Changing a minibinder against a phage-related protein from Mycobacteriaceae

Target, a Mycobacteriaceae phage-related protein (possibly one domain of it): MKQIAWAGRALEDLKGFPREIVQRAGYQLFLLQTGELPKGAKPMPRIGSGCLELVVNGNGTWFRLLVAPNVDADTIWVLHCFQKKTNQTAAGDIQLAQQRLRQIP

Starting binder: QKEVEEFINSIDDPKDRAIAKQAYELLKEKKIKGQKDYQAFVSSFIEEQNLSKRQKYYLWFILILL

This is the structural model for those sequences.
């Protein structure tokens, strides 16, 4: 199974979500670790080649995880976790994920 | 700490719950620190125990709560 690495405050931000959301997000990350693609995962090439957006719906709201699953052969990087305020991932969220991706050694 | 215990206690299957509790107690006993070392421990524990997919997930989720 691949390991998970957390960029910046991504882990702390995820832990701030409702517990049900954290559990469901954790399951999607676990699927990536086993080499499976979570249902509804969306390619995010604007962040970087192979980057994905994972979506968790809870109580009529959407939570998103921006991930880089292919930085190296053994590691999935979680770049940014946030609640959707609109139907689109905001430019600021994309820019933060890009910044964090560039900071991975 | 209470969040991890609450999650473990919420596991319906008694065998799955016992495995998750065992892994958590060993993490505490060995004074393992940091996400990299947590994951190394869980990977080793999974290989030694030949766990089911569901059991593996429970262990990985505990790491998120730590």
């Amino acid at each position: 199974m691949k390991q998970i690495a957390w960029a910046g405050r991504a882990l702390e931000d995820l832990k701030g979500f409702p517990r049900e959301i954290v559990q469901r997000a954790g399951y999607q990350l676990f699927l990536l670790q086993t080499g499976e693609l979570p249902k509804g995962a969306k390619p995010m090439p604007r962040i970087g080649s192979g980057c994905l957006e994972l979506v968790v719906n809870g109580n009529g709201t959407w939570f998103r995880l921006l991930v880089a699953p292919n930085v190296d052969a053994d590691t999935i990087w979680v770049l940014h976790c946030f609640q959707k305020k609109t139907n689109q991932t905001a430019a600021g969220d994309i820019q933060l994920a890009q910044q964090r991706l560039r900071q991975i050694p | 700490q209470k969040e991890v215990e609450e999650f473990i206690n919420s596991i319906d299957d008694p065998k799955d719950r016992a495995i998750a509790k065992q892994a958590y107690e060993l993490l505490k006993e060995k004074k393992i620190k940091g996400q990299k070392d947590y994951q190394a421990f869980v990977s080793s524990f999974i290989e030694e125990q030949n766990l089911s997919k569901r059991q593996k997930y429970y262990l990985w989720f505990i790491l998120i709560l730590l």

All structures and binding outcomes here are computer predictions, reflecting a model's assessment of the interface rather than measurements.

1. What happens when Q22E puts a negative charge in the binder's second helix? Prediction: The variant ranks about level with its parent, the best design so far, which here is the starting binder. Neither glutamine nor glutamate makes steady contact with the target, so the charge probably has little to act on. The change is not kept.

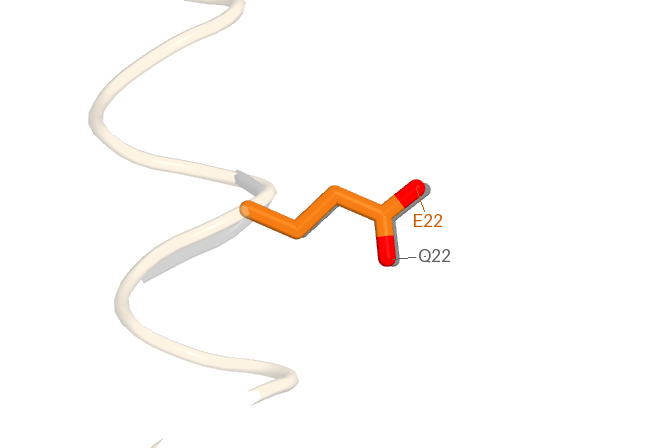
The binder change Q22E, old side chain in gray and new in orange; target residues, blue in close-ups, are too distant to appear here. Throughout, dashed lines are the polar contacts of just the one model drawn; a bond that most other predictions lack is treated as absent in the text.

2. How does Y57L, an aromatic-to-aliphatic swap in the binder's fourth helix, affect the design? Prediction: The modelled interface deteriorates sharply. In the parent, Y57 lies against target Y27 and F30 and hydrogen-bonds to the backbone of target Q23. The variant cannot be placed reliably, so its contacts are unknown, but leucine may lack the reach and flat face that this aromatic patch suits. The parent stays.

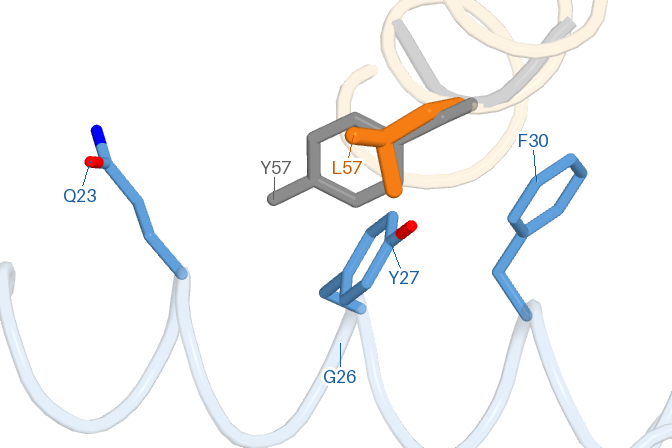
Y57L, with the variant laid onto the parent's pose beside target Q23, G26, Y27 and F30.

3. What does W60F, a smaller aromatic in the same helix, do? Prediction: It yields a better predicted binder. Tryptophan touches target M1, F30 and Q33; phenylalanine keeps F30 and Q33 and gives up M1, while binder Q39 gains contact with target Q3. The smaller ring may let the neighboring surfaces settle together more comfortably. W60F is carried forward.

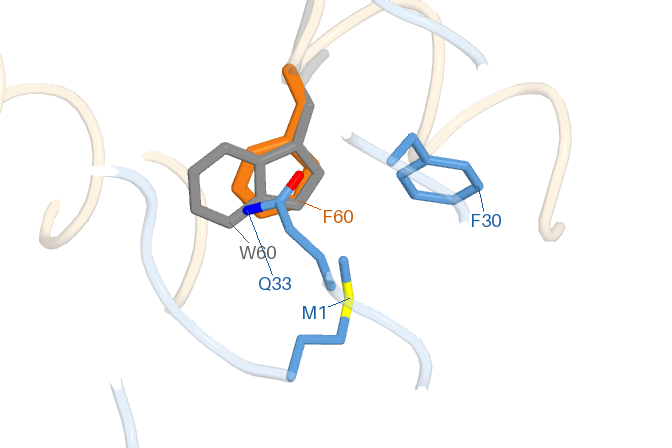
W60F on the binder, shown with target M1, F30 and Q33.

4. What follows when Y57F removes a hydroxyl from the binder's fourth helix? Prediction: The modelled interface improves. The hydrogen bond to the backbone of target Q23 disappears, but the ring now rests against target Q23 and G26 as well as Y27 and F30. Binder F61 also picks up target R19. Together with round 2, this suggests that the ring matters more than the hydrogen bond. The parent becomes Y57F+W60F.

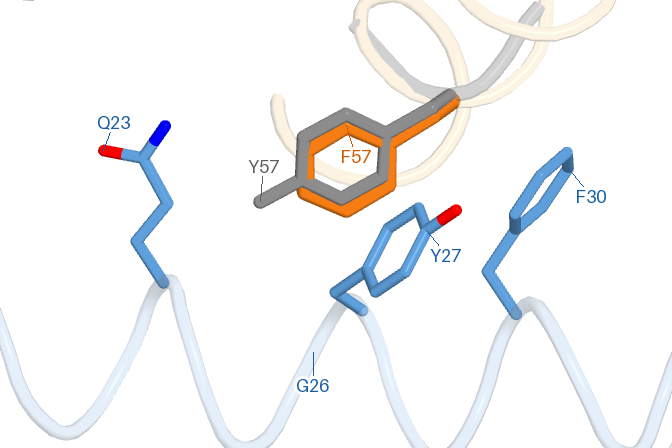
Y57F among target residues Q23, G26, Y27 and F30.

5. How does the binder fare when F61Y adds a hydroxyl one turn along that helix? Prediction: Its rank is essentially unchanged. Phenylalanine contacts target R19, V22 and Q23, whereas tyrosine keeps V22 and Q23 but loses R19. The shared ring probably does most of the work, with no evident benefit from the hydroxyl. The parent retains F61.

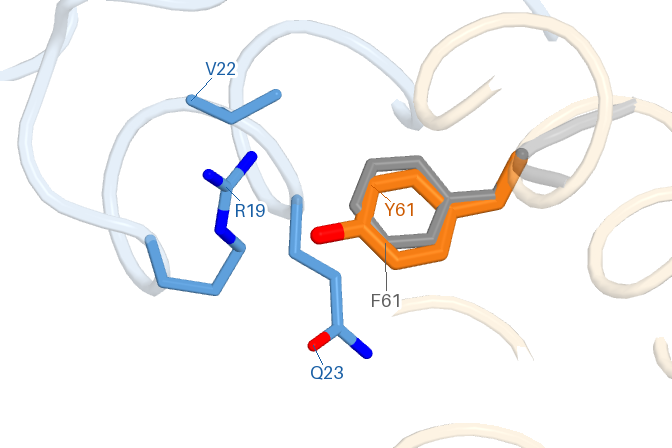
F61Y next to target R19, V22 and Q23.

6. What is the effect of E6D, which shortens an acidic side chain in the binder's first helix? Prediction: Expected affinity stays about the same. Glutamate only grazes target R19, and aspartate has no lasting contact with the target. So marginal an interaction apparently costs little to lose. The change is set aside.

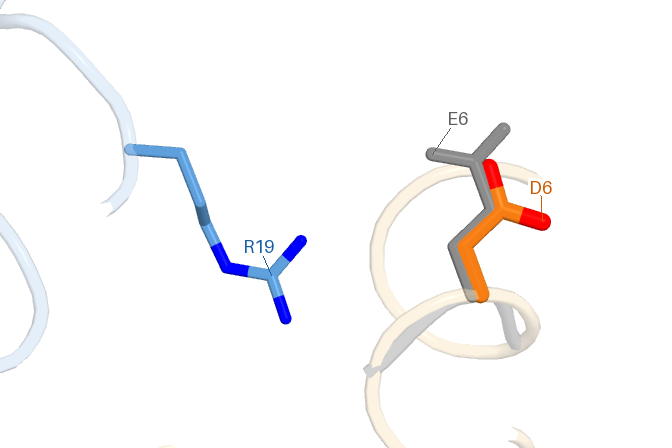
E6D on the binder, with target R19.

7. Where does F61L, in the fourth helix, leave the binder? Prediction: It ranks lower than the parent. Leucine keeps target Q23 but loses phenylalanine's contacts with target R19 and V22. Binder F57 also loses target Q23, while binder F7 gains it. Hydrophobic character alone seems insufficient here, perhaps because a broad ring covers more of the target helix. F61 stays.

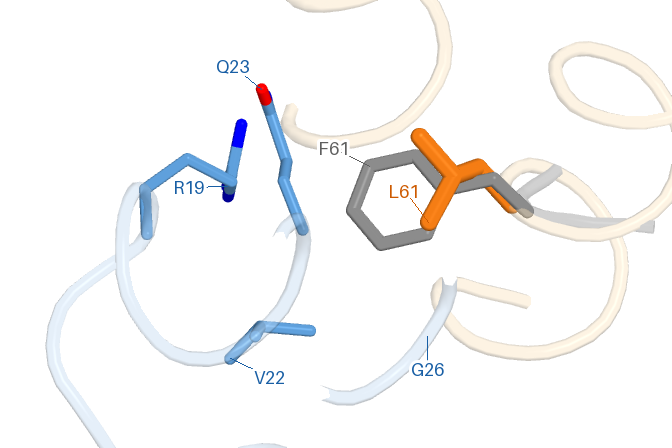
F61L alongside target R19, V22, Q23 and G26.

8. What happens when E3Q replaces an acid with its amide in the binder's first helix? Prediction: The change is expected to reduce affinity. Both side chains merely brush target R19, so the contacts do not explain the difference. One possibility is that glutamate's negative charge attracts the arginine even without close packing. The parent keeps E3.

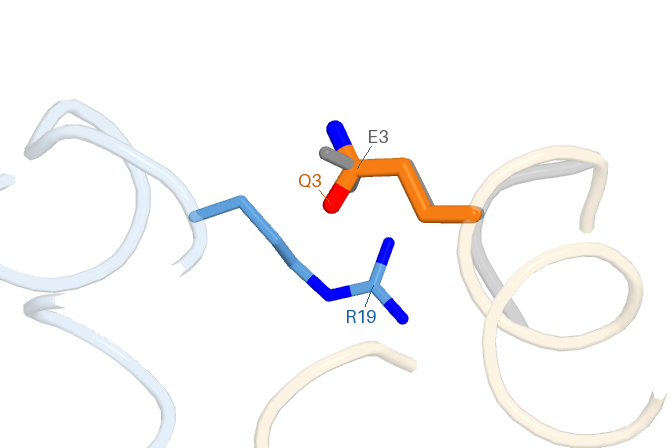
E3Q on the binder, near target R19.

9. How does the design respond to F61T, which puts a small, branched, polar residue in the binder's fourth helix? Prediction: It becomes a far poorer predicted binder. The parent's ring spans target R19, V22 and Q23, but no dependable bound arrangement emerges for threonine. It is probably too short to cover that surface, and it is also less suited to helices in general. The change is dropped.

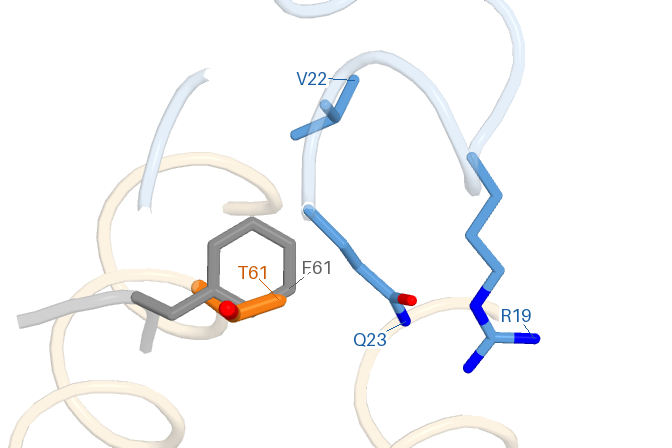
F61T, drawn with target R19, V22 and Q23.

10. What does Q1N, a shorter amide in the loop at the binder's N-terminus, do? Prediction: The variant ranks higher. Neither residue is in steady contact with the target, so the contacts offer no explanation, and no rule about interface chemistry follows. The change is kept, making the parent Q1N+Y57F+W60F.

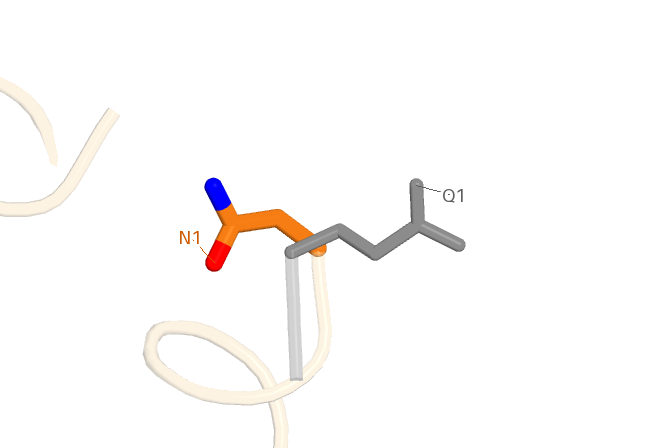
Q1N on the binder, with no target residue near enough to draw.

11. What comes of the same shortening at Q39N, in the binder's third helix? Prediction: The modelled interface deteriorates greatly. Glutamine lies against Q3 and I4 on a target strand and hydrogen-bonds to the I4 backbone. Asparagine keeps that bond and the Q3 contact but loses the packing against I4. Binder Q35 also loses target L11, although binder L65 gains a backbone hydrogen bond to target K15. Glutamine's extra length seems to allow bonding and packing together. Q39 is retained.

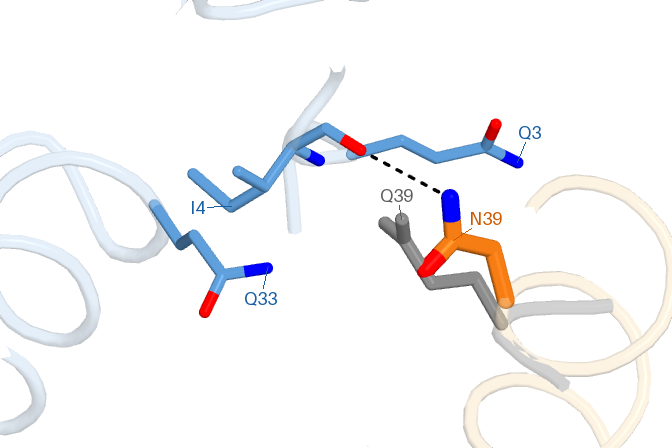
Q39N beside target Q3, I4 and Q33.

12. How does F61N, trading a ring for a small amide in the binder's fourth helix, compare with the parent? Prediction: It ranks far lower. Where phenylalanine sits against target R19, V22 and Q23, asparagine only skims V22, Q23 and G26. Binder F57 loses target Q23 and G26, and binder F60 shifts from target I4 to M1. Binder E6 gains a salt bridge to target R19 and binder F7 meets target Q23, without making up the loss. The ring may therefore help seat its neighbors too. The parent stands.

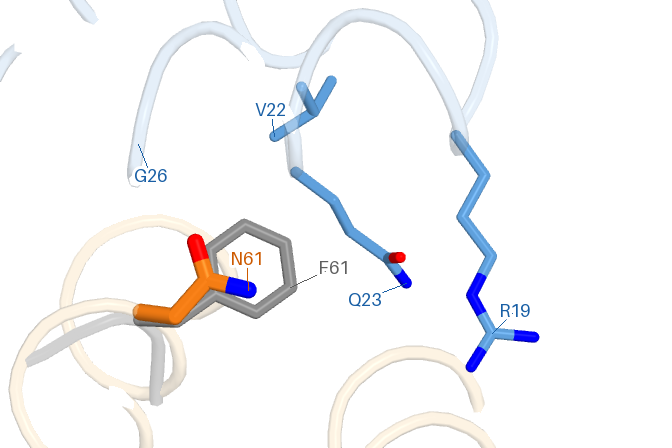
F61N with target R19, V22, Q23 and G26.

13. What results when Q35L makes a position in the binder's third helix hydrophobic? Prediction: The variant is a poorer predicted binder. Glutamine rests on target L11, whereas leucine has only glancing contact with target I4 and W6. Binder Q39 loses its packing against target I4, while binder L65 gains a backbone hydrogen bond to target K15. Leucine's shorter, branched shape may fit badly despite the hydrophobic surroundings. Q35 stays.

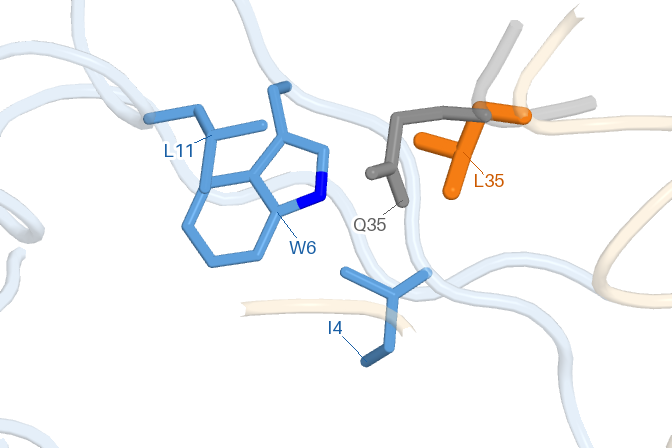
Q35L near target I4, W6 and L11.

14. What does F60E, placing an acid in the binder's fourth helix, do to the interface? Prediction: It is expected to reduce affinity severely. In the current parent, F60 nestles against target I4, F30 and Q33. The glutamate variant has no trustworthy pose from which to read contacts. A likely cause is the cost of putting a charge against a largely nonpolar patch while removing the ring that covers it. The change is discarded.

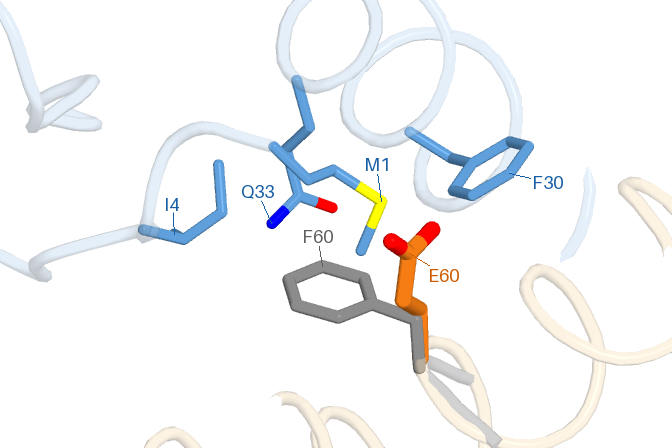
F60E, with the variant superimposed on the parent's pose beside target M1, I4, F30 and Q33.

15. How does A40K, adding a long, positive side chain to the binder's third helix, fare? Prediction: The modelled interface holds steady. Neither alanine nor lysine engages the target consistently, which suggests room for the larger residue away from the binding surface, even right beside binder Q39. The parent is unchanged.

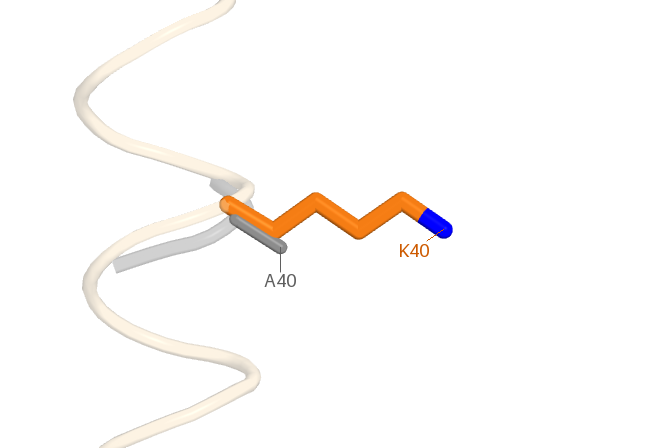
A40K on the binder, with no target residue within drawing distance.

16. What happens when S43M puts a longer, nonpolar side chain in the binder's third helix? Prediction: Variant and parent rank about equally. Serine has no stable contact with the target, while methionine reaches target M1 and Q3. Added contact need not raise predicted affinity; here the packing may only offset the cost of restraining a flexible side chain. S43M is not carried forward.

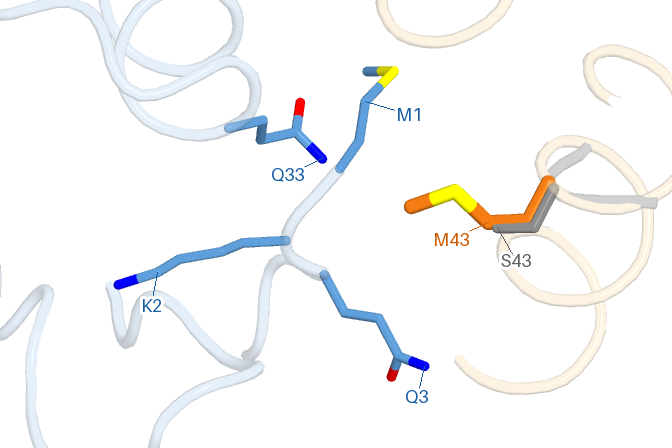
S43M alongside target M1, K2, Q3 and Q33.

17. How does F61Y, in the binder's fourth helix, behave now that the parent includes Q1N? Prediction: It again makes no appreciable difference. Tyrosine keeps target V22 and Q23 and loses target R19, which this time forms a salt bridge with binder E6. As in round 5, either ring appears acceptable. The parent keeps F61.

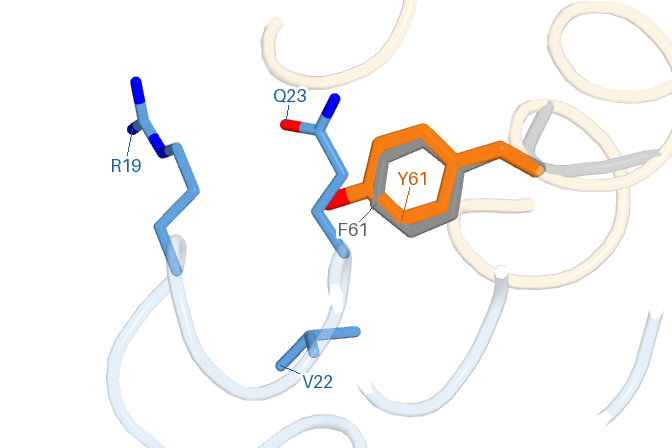
F61Y on the binder, beside target R19, V22 and Q23.

The best design overall is Q1N+Y57F+W60F, which ranks far higher than the starting binder and has a confidently predicted interface.

Final binder: NKEVEEFINSIDDPKDRAIAKQAYELLKEKKIKGQKDYQAFVSSFIEEQNLSKRQKFYLFFILILL

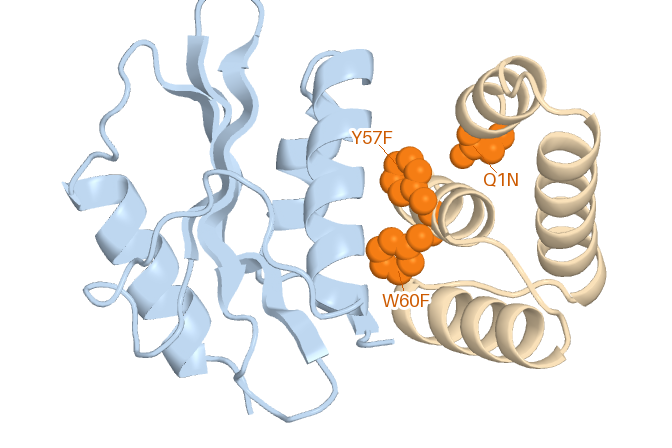
The whole final complex, target in pale blue and binder in pale orange, with the side chains changed by Q1N+Y57F+W60F as orange spheres.

For this target, the predictions favor an aromatic face on the binder's fourth helix: F57 against target Q23, G26, Y27 and F30; F60 against target I4, F30 and Q33; and F61 against target R19, V22 and Q23. Phenylalanine ranks above tyrosine at 57 and above tryptophan at 60, while either phenylalanine or tyrosine serves at 61. The predictions also favor glutamine at binder 35, reaching target L11, and at binder 39, which both contacts target I4 and hydrogen-bonds to its backbone. Glutamate is preferred at binder 3, where it forms a salt bridge with target R19 in the final model.

Other contacts complete the interface, though no round tests them. Binder K53 and K56 lie against target F30, and K53 pairs with target E36. Binder I64 meets target W6, binder L65 meets target R19, and binder L66 makes a backbone hydrogen bond to target K15.

The predictions disfavor replacing the binder's rings at 57, 60 or 61 with the nonaromatic residues tried, even hydrophobic leucine at 57 or 61. They also weigh against shortening binder Q39, putting leucine at binder 35 and neutralizing binder E3.